A tryptophan on a β-strand lies at the heart of this site on thiopurine S-methyltransferase from Cymbomonas tetramitiformis. A 65-residue minibinder packs a helix against it and pairs strands with the target's backbone. Every structure and outcome here is computed, and no binding has been measured.

The target sequence is: MPYLAEKPNVQEVIGVEGVREAITQFIHENSALKFDECAAETPGFETWRSSKITLVLGDFFDIQEHHIGLVDKIWDRAALVAVDPALREAYVDSMDRVLRPGGQILLVTFDRAAGSLNGMRHGPPFSVPEAEVRRLFEDRYEIQLLERKNVINEYQRFQDQGVTTLYEDVFLLTKKS

The starting binder is: MRRVSELSSEEFLQLVKEIQRELRRRGLDGPDAVMYALDGSFVYAFKSPEMMEVFREVERRFLAS

Here is the predicted structure of the unmutated complex.
Amino acid sequence: MPYLAEKPNVQEVIGVEGVREAITQFIHENSALKFDECAAETPGFETWRSSKITLVLGDFFDIQEHHIGLVDKIWDRAALVAVDPALREAYVDSMDRVLRPGGQILLVTFDRAAGSLNGMRHGPPFSVPEAEVRRLFEDRYEIQLLERKNVINEYQRFQDQGVTTLYEDVFLLTKKS
Amino acid sequence: MRRVSELSSEEFLQLVKEIQRELRRRGLDGPDAVMYALDGSFVYAFKSPEMMEVFREVERRFLAS
């Protein structure tokens, strides 16, 4: 059995997309990459591979290890904060299912000081303060706050709403064994 | 060549910062959501082939150093 196309230790980029037209357009725009459609192994997921990129059509909330293997590191920027607050636990579960034990997430969130855990009404991005990060992750992850920066001067929209403090937080999350 | 799984926490943060800097240099650093795994086994919402090339190029360069 060939290891090349599906192994986490091969240098490749895996894109997961829920909209078929986005994948079709990507493949058309990048015909030089010569994508091949792979046999479907699981209902609801379809895979295309090139030498460097694997595209998976499917619902990320349903993703499993057998779709993409286990990954070692995740950078989550502007993704968790874009998820409907009601779906946060399911989103975290999806990341957890594809992250190896001892693997790490570098998570970037926003914290609007006056907001509740769901306080950014005009999301995305939604406010995800440290307490919410700990609620979502602490059962399965060690949590370190690495950086906290007031970025309000970079966001005129929030300044116009009278917000004087908007934190961008960077967490390192390490999956417990 | 090292793998991403071999990076220290500080090196992982630095790799991400290098990727972000290169995205900004190329004008690809928009407000759009980005989630991905590093080390050839990525899971993320992709925006363009150019962005994906930046991820691979910076990762490869970083791990070779």

The tryptophan is target W75, touched by V16, I19 and Q20 of the binder's first helix. The binder's first strand runs along target K73 to R77, and its second along target E12 to V16. Each variant is built on the best design so far, and all swaps are in the binder.

A33Q replaces a first-strand alanine that rests on target A78. Next to the start, this variant is predicted to bind far better, and it is carried forward. The pose shifts, and Q33 lies against target I74 and D76, hydrogen-bonding to D76 and Y91. Its length and amide probably let it satisfy polar groups that alanine cannot.

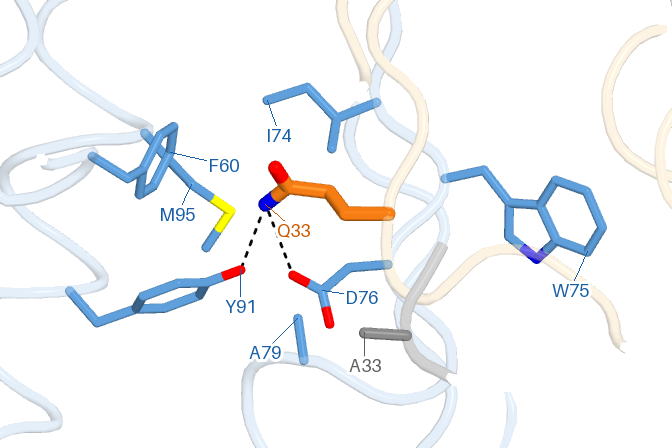
A33Q near target I74, D76 and Y91, with the old side chain gray, the new one orange and target residues blue. Here and below, any dashes link polar atoms that lie close in one sampled model; the text counts only contacts that most of the models share.

R3K/L38I/E53D/F55V changes L38, a loop residue against target D72 and R100, and F55, on the second helix against target W75. R3 and E53 have no lasting contacts. The prediction flags a large affinity loss. No reliable pose emerges, so contacts cannot say why these conservative swaps fare badly.

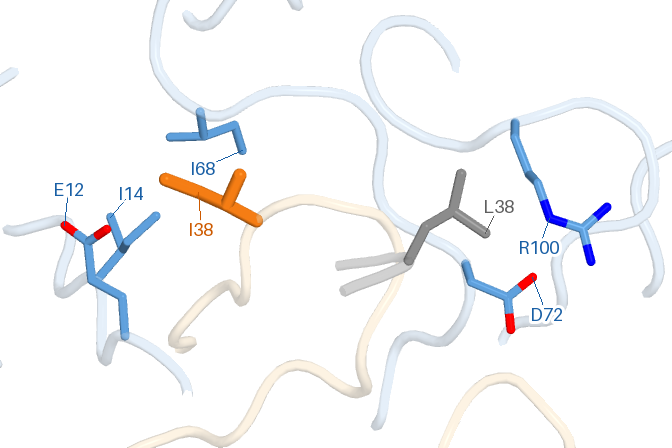
L38I near target D72 and R100.

Y44R/E53N pairs another swap at E53 with one at Y44, whose backbone pairs with target I14. Modelled target engagement is greatly reduced, and the binder finds no dependable placement. Arginine can make the same backbone bonds, so lost aromatic packing is a possible but unproven cause.

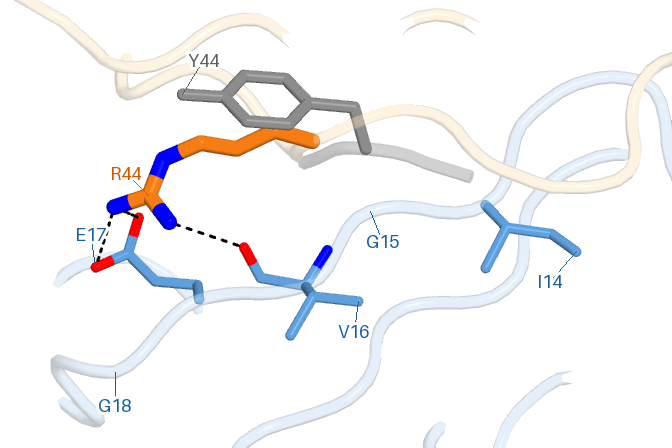
Y44R near target I14, G15 and V16.

Q33P/E53D alters the glutamine bonded to target D76 and Y91, along with E53. With both in place, predicted binding falls sharply. The pose moves, P33 touches only target A79, and D53 stays clear of the target. Proline is the likelier culprit, since it lacks the side-chain amide and fits strands poorly.

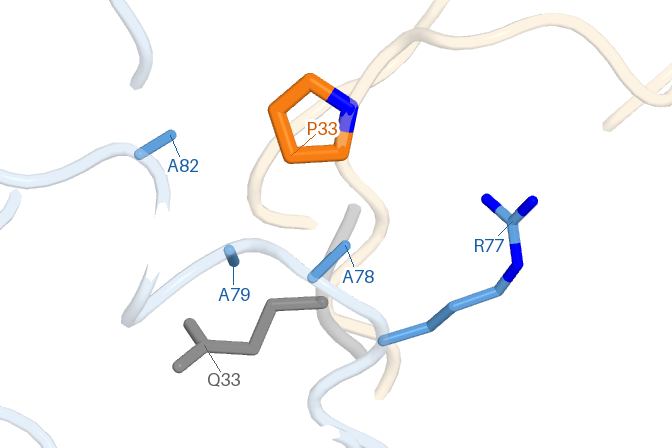
Q33P near target R77, A78 and A79.

S9T/Q33D/L38I/F42D revisits Q33 and L38 and changes S9, against target L172, and F42, which touches target V13 and pairs with I14. This variant is expected to bind far worse than the best design so far, and has no trustworthy pose. An aspartate at 33 could repel target D76, though the other swaps may contribute.

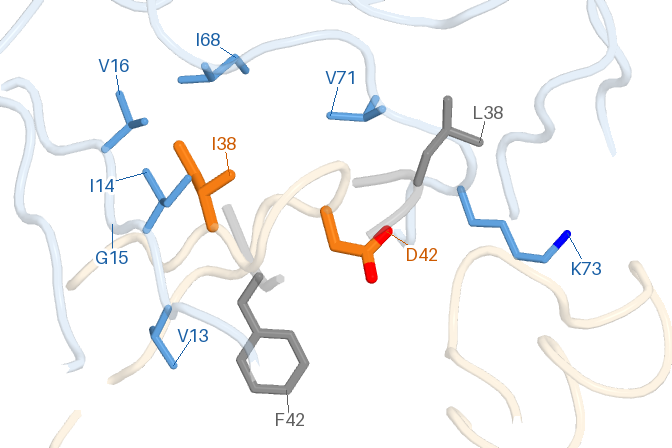
F42D and L38I near target V13, I14 and V71.

V4W/F12V/A37F/G40L changes V4, on target K73, and F12, on target K73, I74 and L106. A37 grazes target L70 to D72, and G40 grazes target Q11. The calculation points to a steep loss of affinity and yields no settled complex. Shrinking F12 may leave a hollow, while the larger side chains may crowd their neighbors.

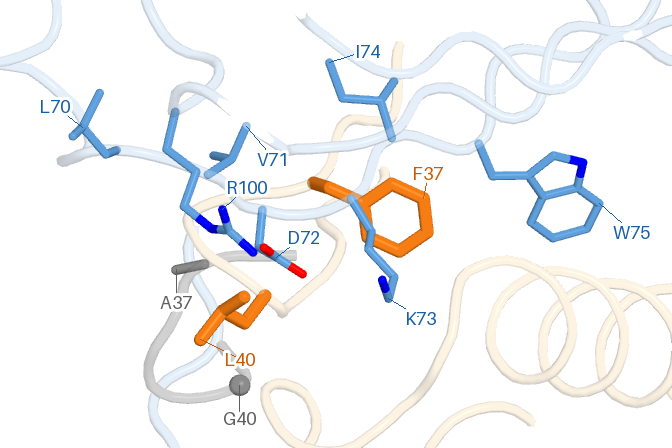
A37F and G40L near target L70, V71 and D72.

D39I/R56L replaces D39, which has no stable contact, and R56, which touches target L4 and hydrogen-bonds to the backbone of target Q11. Predicted engagement is much weaker, with no convincing pose. Leucine cannot make that side-chain bond, which may be part of the reason.

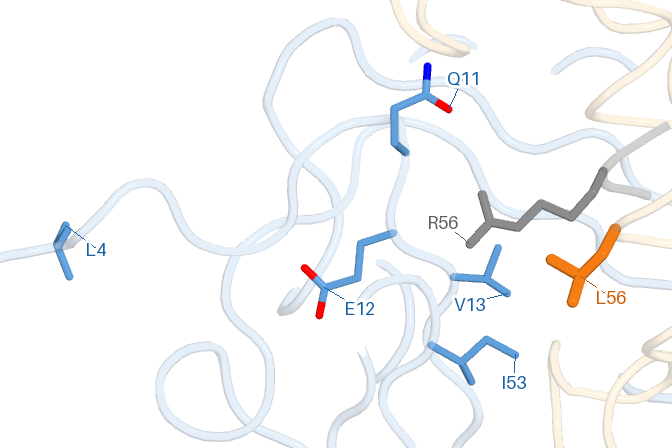
R56L near target L4 and Q11.

R3Y/S9Y/G30W/Q33D combines swaps at R3, S9 and Q33 with one at G30, a loop glycine whose backbone bonds to target R77. Computed binding drops steeply, and the placement is uncertain. Aspartate again takes the position that faced target D76, and tryptophan may not tolerate the loop's shape.

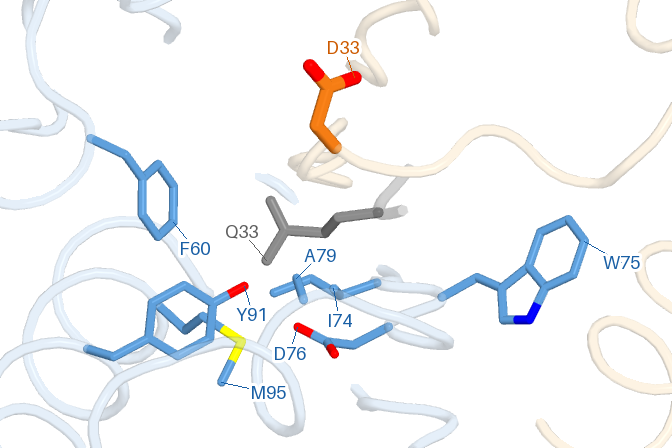
Q33D near target D76 and Y91.

S9D/Y36E/A45F/E53D changes S9 and E53 again, plus A45, which brushes target V16 and E17, and Y36, which pairs with target D72 and K73 and lies against K73. The variant is predicted to bind far worse and gives no credible pose. Trading an aromatic strand residue for an acid near target D72 is one plausible cost.

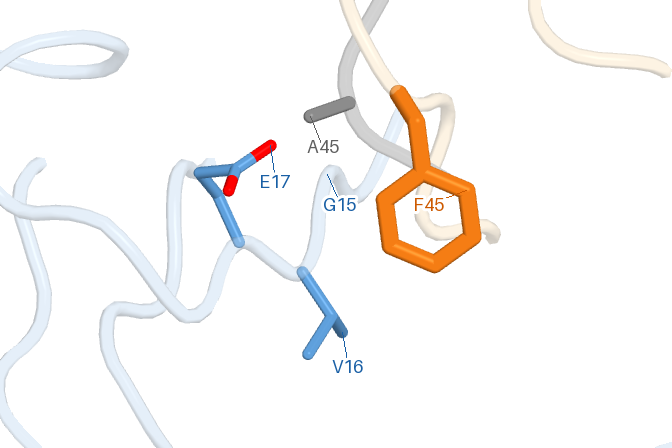
A45F near target V16 and E17.

F12Q/R56Y replaces the phenylalanine on target K73, I74 and L106 and the arginine bonded to target Q11. A large affinity loss is forecast, without a well-defined complex. Like valine earlier, glutamine would cover this nonpolar patch less fully, but neither swap at 12 is tested alone.

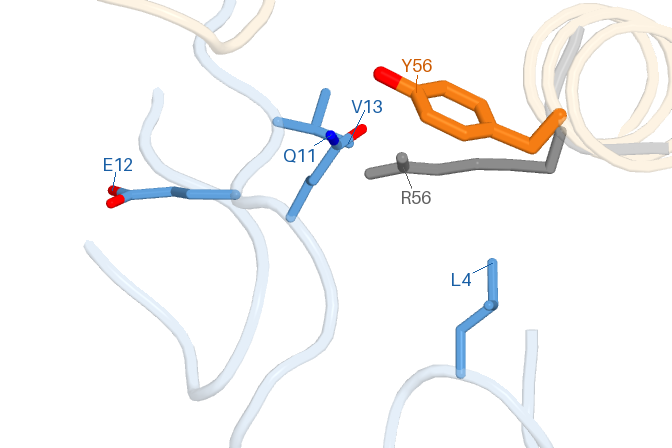
R56Y near target L4, Q11 and V13.

Q20L/A37R changes Q20, against target W75, and A37, at the fringe of target L70 to D72. Modelled engagement improves, and both swaps are kept. L20 touches target W75 and R77, while R37 forms a salt bridge with target E12 and hydrogen-bonds to the backbone of target I68. Leucine plausibly suits the indole ring, and arginine has the reach for those polar partners; either or both could explain the gain.

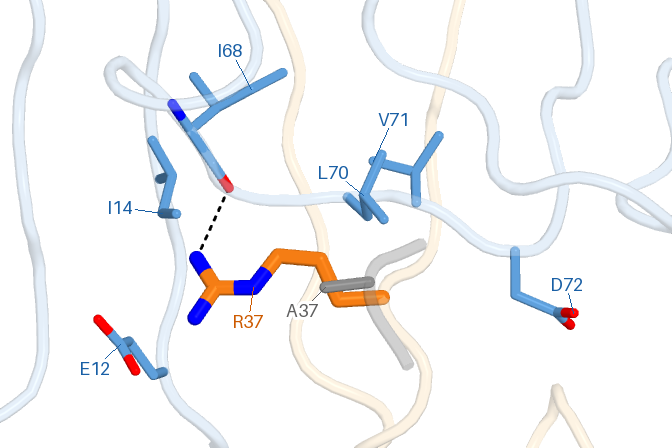
A37R near target E12 and I68.

D32Q/Y44D/F46D/R56L alters D32, whose backbone bonds to target R77 through A79, and Y44, paired with target I14. F46 only skims target F26, and R56 now skims target Q11 to V13. Predicted binding falls a long way, and no pose is dependable. Turning two aromatics into acids may destabilize the second strand and the loop after it.

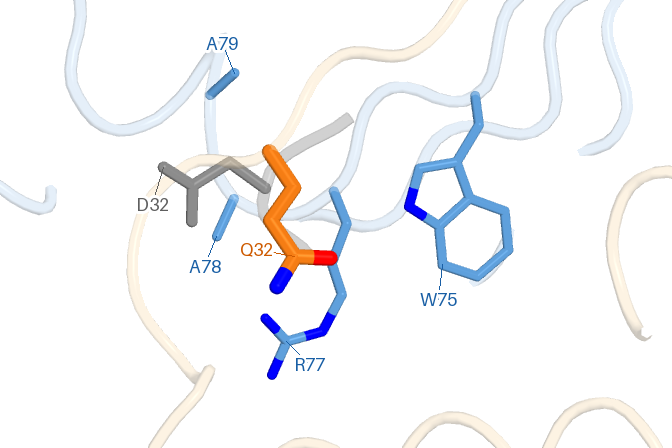
D32Q near target R77, A78 and A79.

V4W, now alone, enlarges the valine resting on target K73. Against the best design so far, it is expected to bind far worse. W4 makes no lasting contact and the pose shifts: binder S5 leaves target D72, and binder F12 leaves target K73. The first helix gains contacts with target L146, E147 and V108, but these apparently do not compensate. The ring is probably too bulky for valine's place.

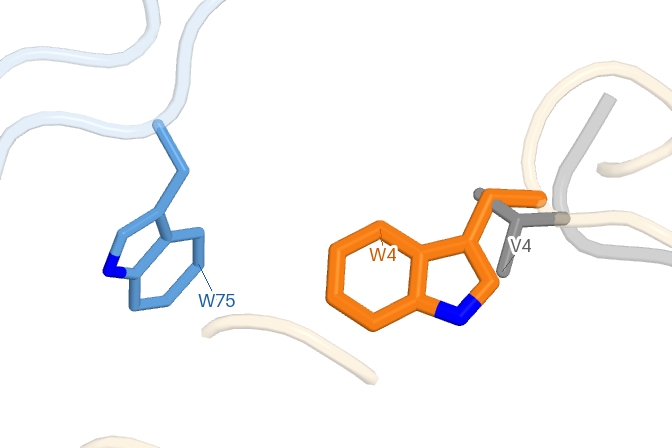
V4W near target W75.

D32I/L38E/F42T/F55V changes D32, beside target A78; L38, on target D72 and R100; F42, on target V13; and F55, on target W75. The prediction flags an affinity gain, and the whole set is carried forward. I32 lies against target W75 and R77, keeping its backbone pairing with R77. T42 still pairs with target E12 and I14, and V55 still reaches W75. Isoleucine and threonine both favor strands, which may help, though no swap can be credited individually. The gain comes even with E38 near the like charge of target D72.

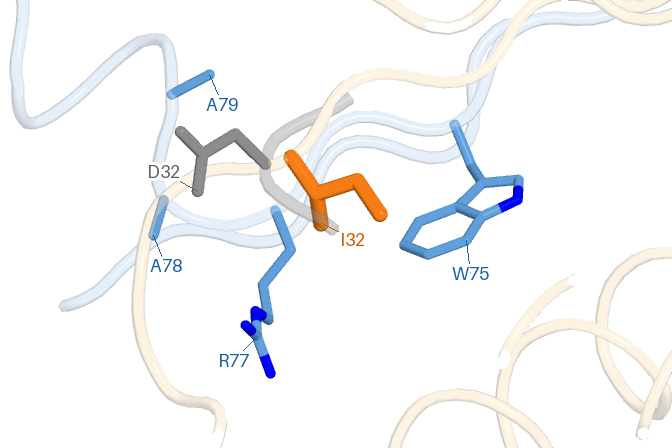
D32I near target W75 and R77.

Q33F/M35F replaces Q33, bonded to target D76 and Y91, and M35, nestled among target F60, V71, I74 and V98. Computed engagement is greatly reduced. Both rings keep those neighbors and add others, yet the hydrogen bonds from position 33 vanish, and binder F12 loses target I74 and W75. Covering polar groups with a ring that cannot bond to them probably costs more than the extra packing returns.

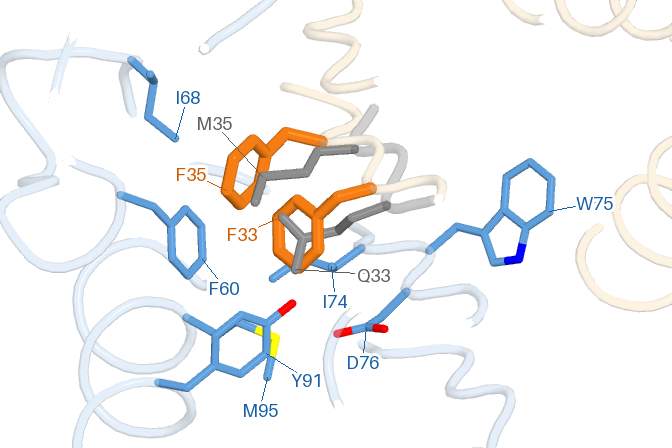
Q33F and M35F near target F60, D76 and Y91.

L13Y/I32D changes L13, on target L106 and L146, and I32, on target W75 and R77. With these in place, predicted binding falls heavily. Y13 hydrogen-bonds to target E147, while binder K17 loses its salt bridge to that residue and binder R24 loses one to target E168. D32 gives up the packing on W75. Since aspartate served in earlier leading designs, tyrosine's disturbance of the helix contacts may matter too.

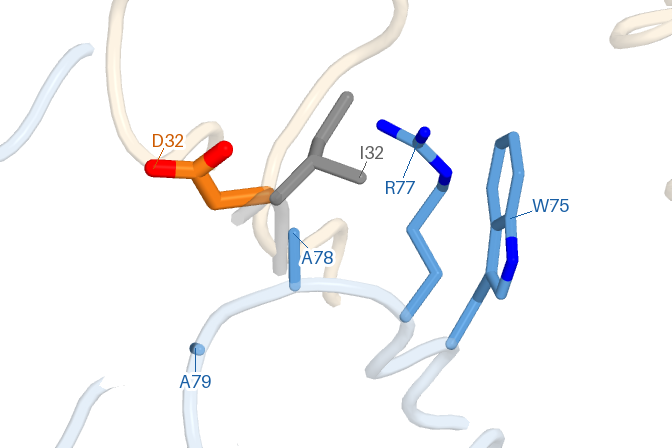
I32D near target W75, R77 and A78.

The best design overall carries Q20L/D32I/A33Q/A37R/L38E/F42T/F55V. It is predicted to bind far better than the start, with a confidently modelled interface.

Its sequence is: MRRVSELSSEEFLQLVKEILRELRRRGLDGPIQVMYREDGSTVYAFKSPEMMEVVREVERRFLAS

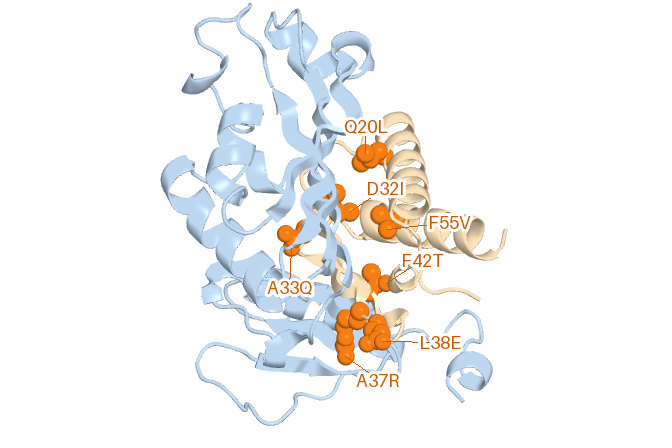
The whole final complex, with the target pale blue, the binder pale orange and side chains that differ from the start as orange spheres.

The predictions favor a binder that pairs its strands with target D72 to R77 and E12 to V16, and surrounds target W75 with nonpolar side chains, here F12, V16, I19, I32, V34 and V55. The clearest preference is glutamine at binder position 33, bonding to target D76 and Y91. Nearby, binder M35 fills the hydrophobic patch at target F60 and V98, and binder L13 covers target L106 and L146. Long, basic side chains suit the rim: binder K17 meets target E147, R24 meets target E154 and E168, and R37 reaches the backbone of target I68.

The predictions disfavor tryptophan at binder position 4. With less certainty, because the swaps come in groups, they also argue against proline, aspartate or phenylalanine at 33, smaller or polar residues at 12, tyrosine at 13, and giving up the aromatics at 36 and 44 or the arginine at 56.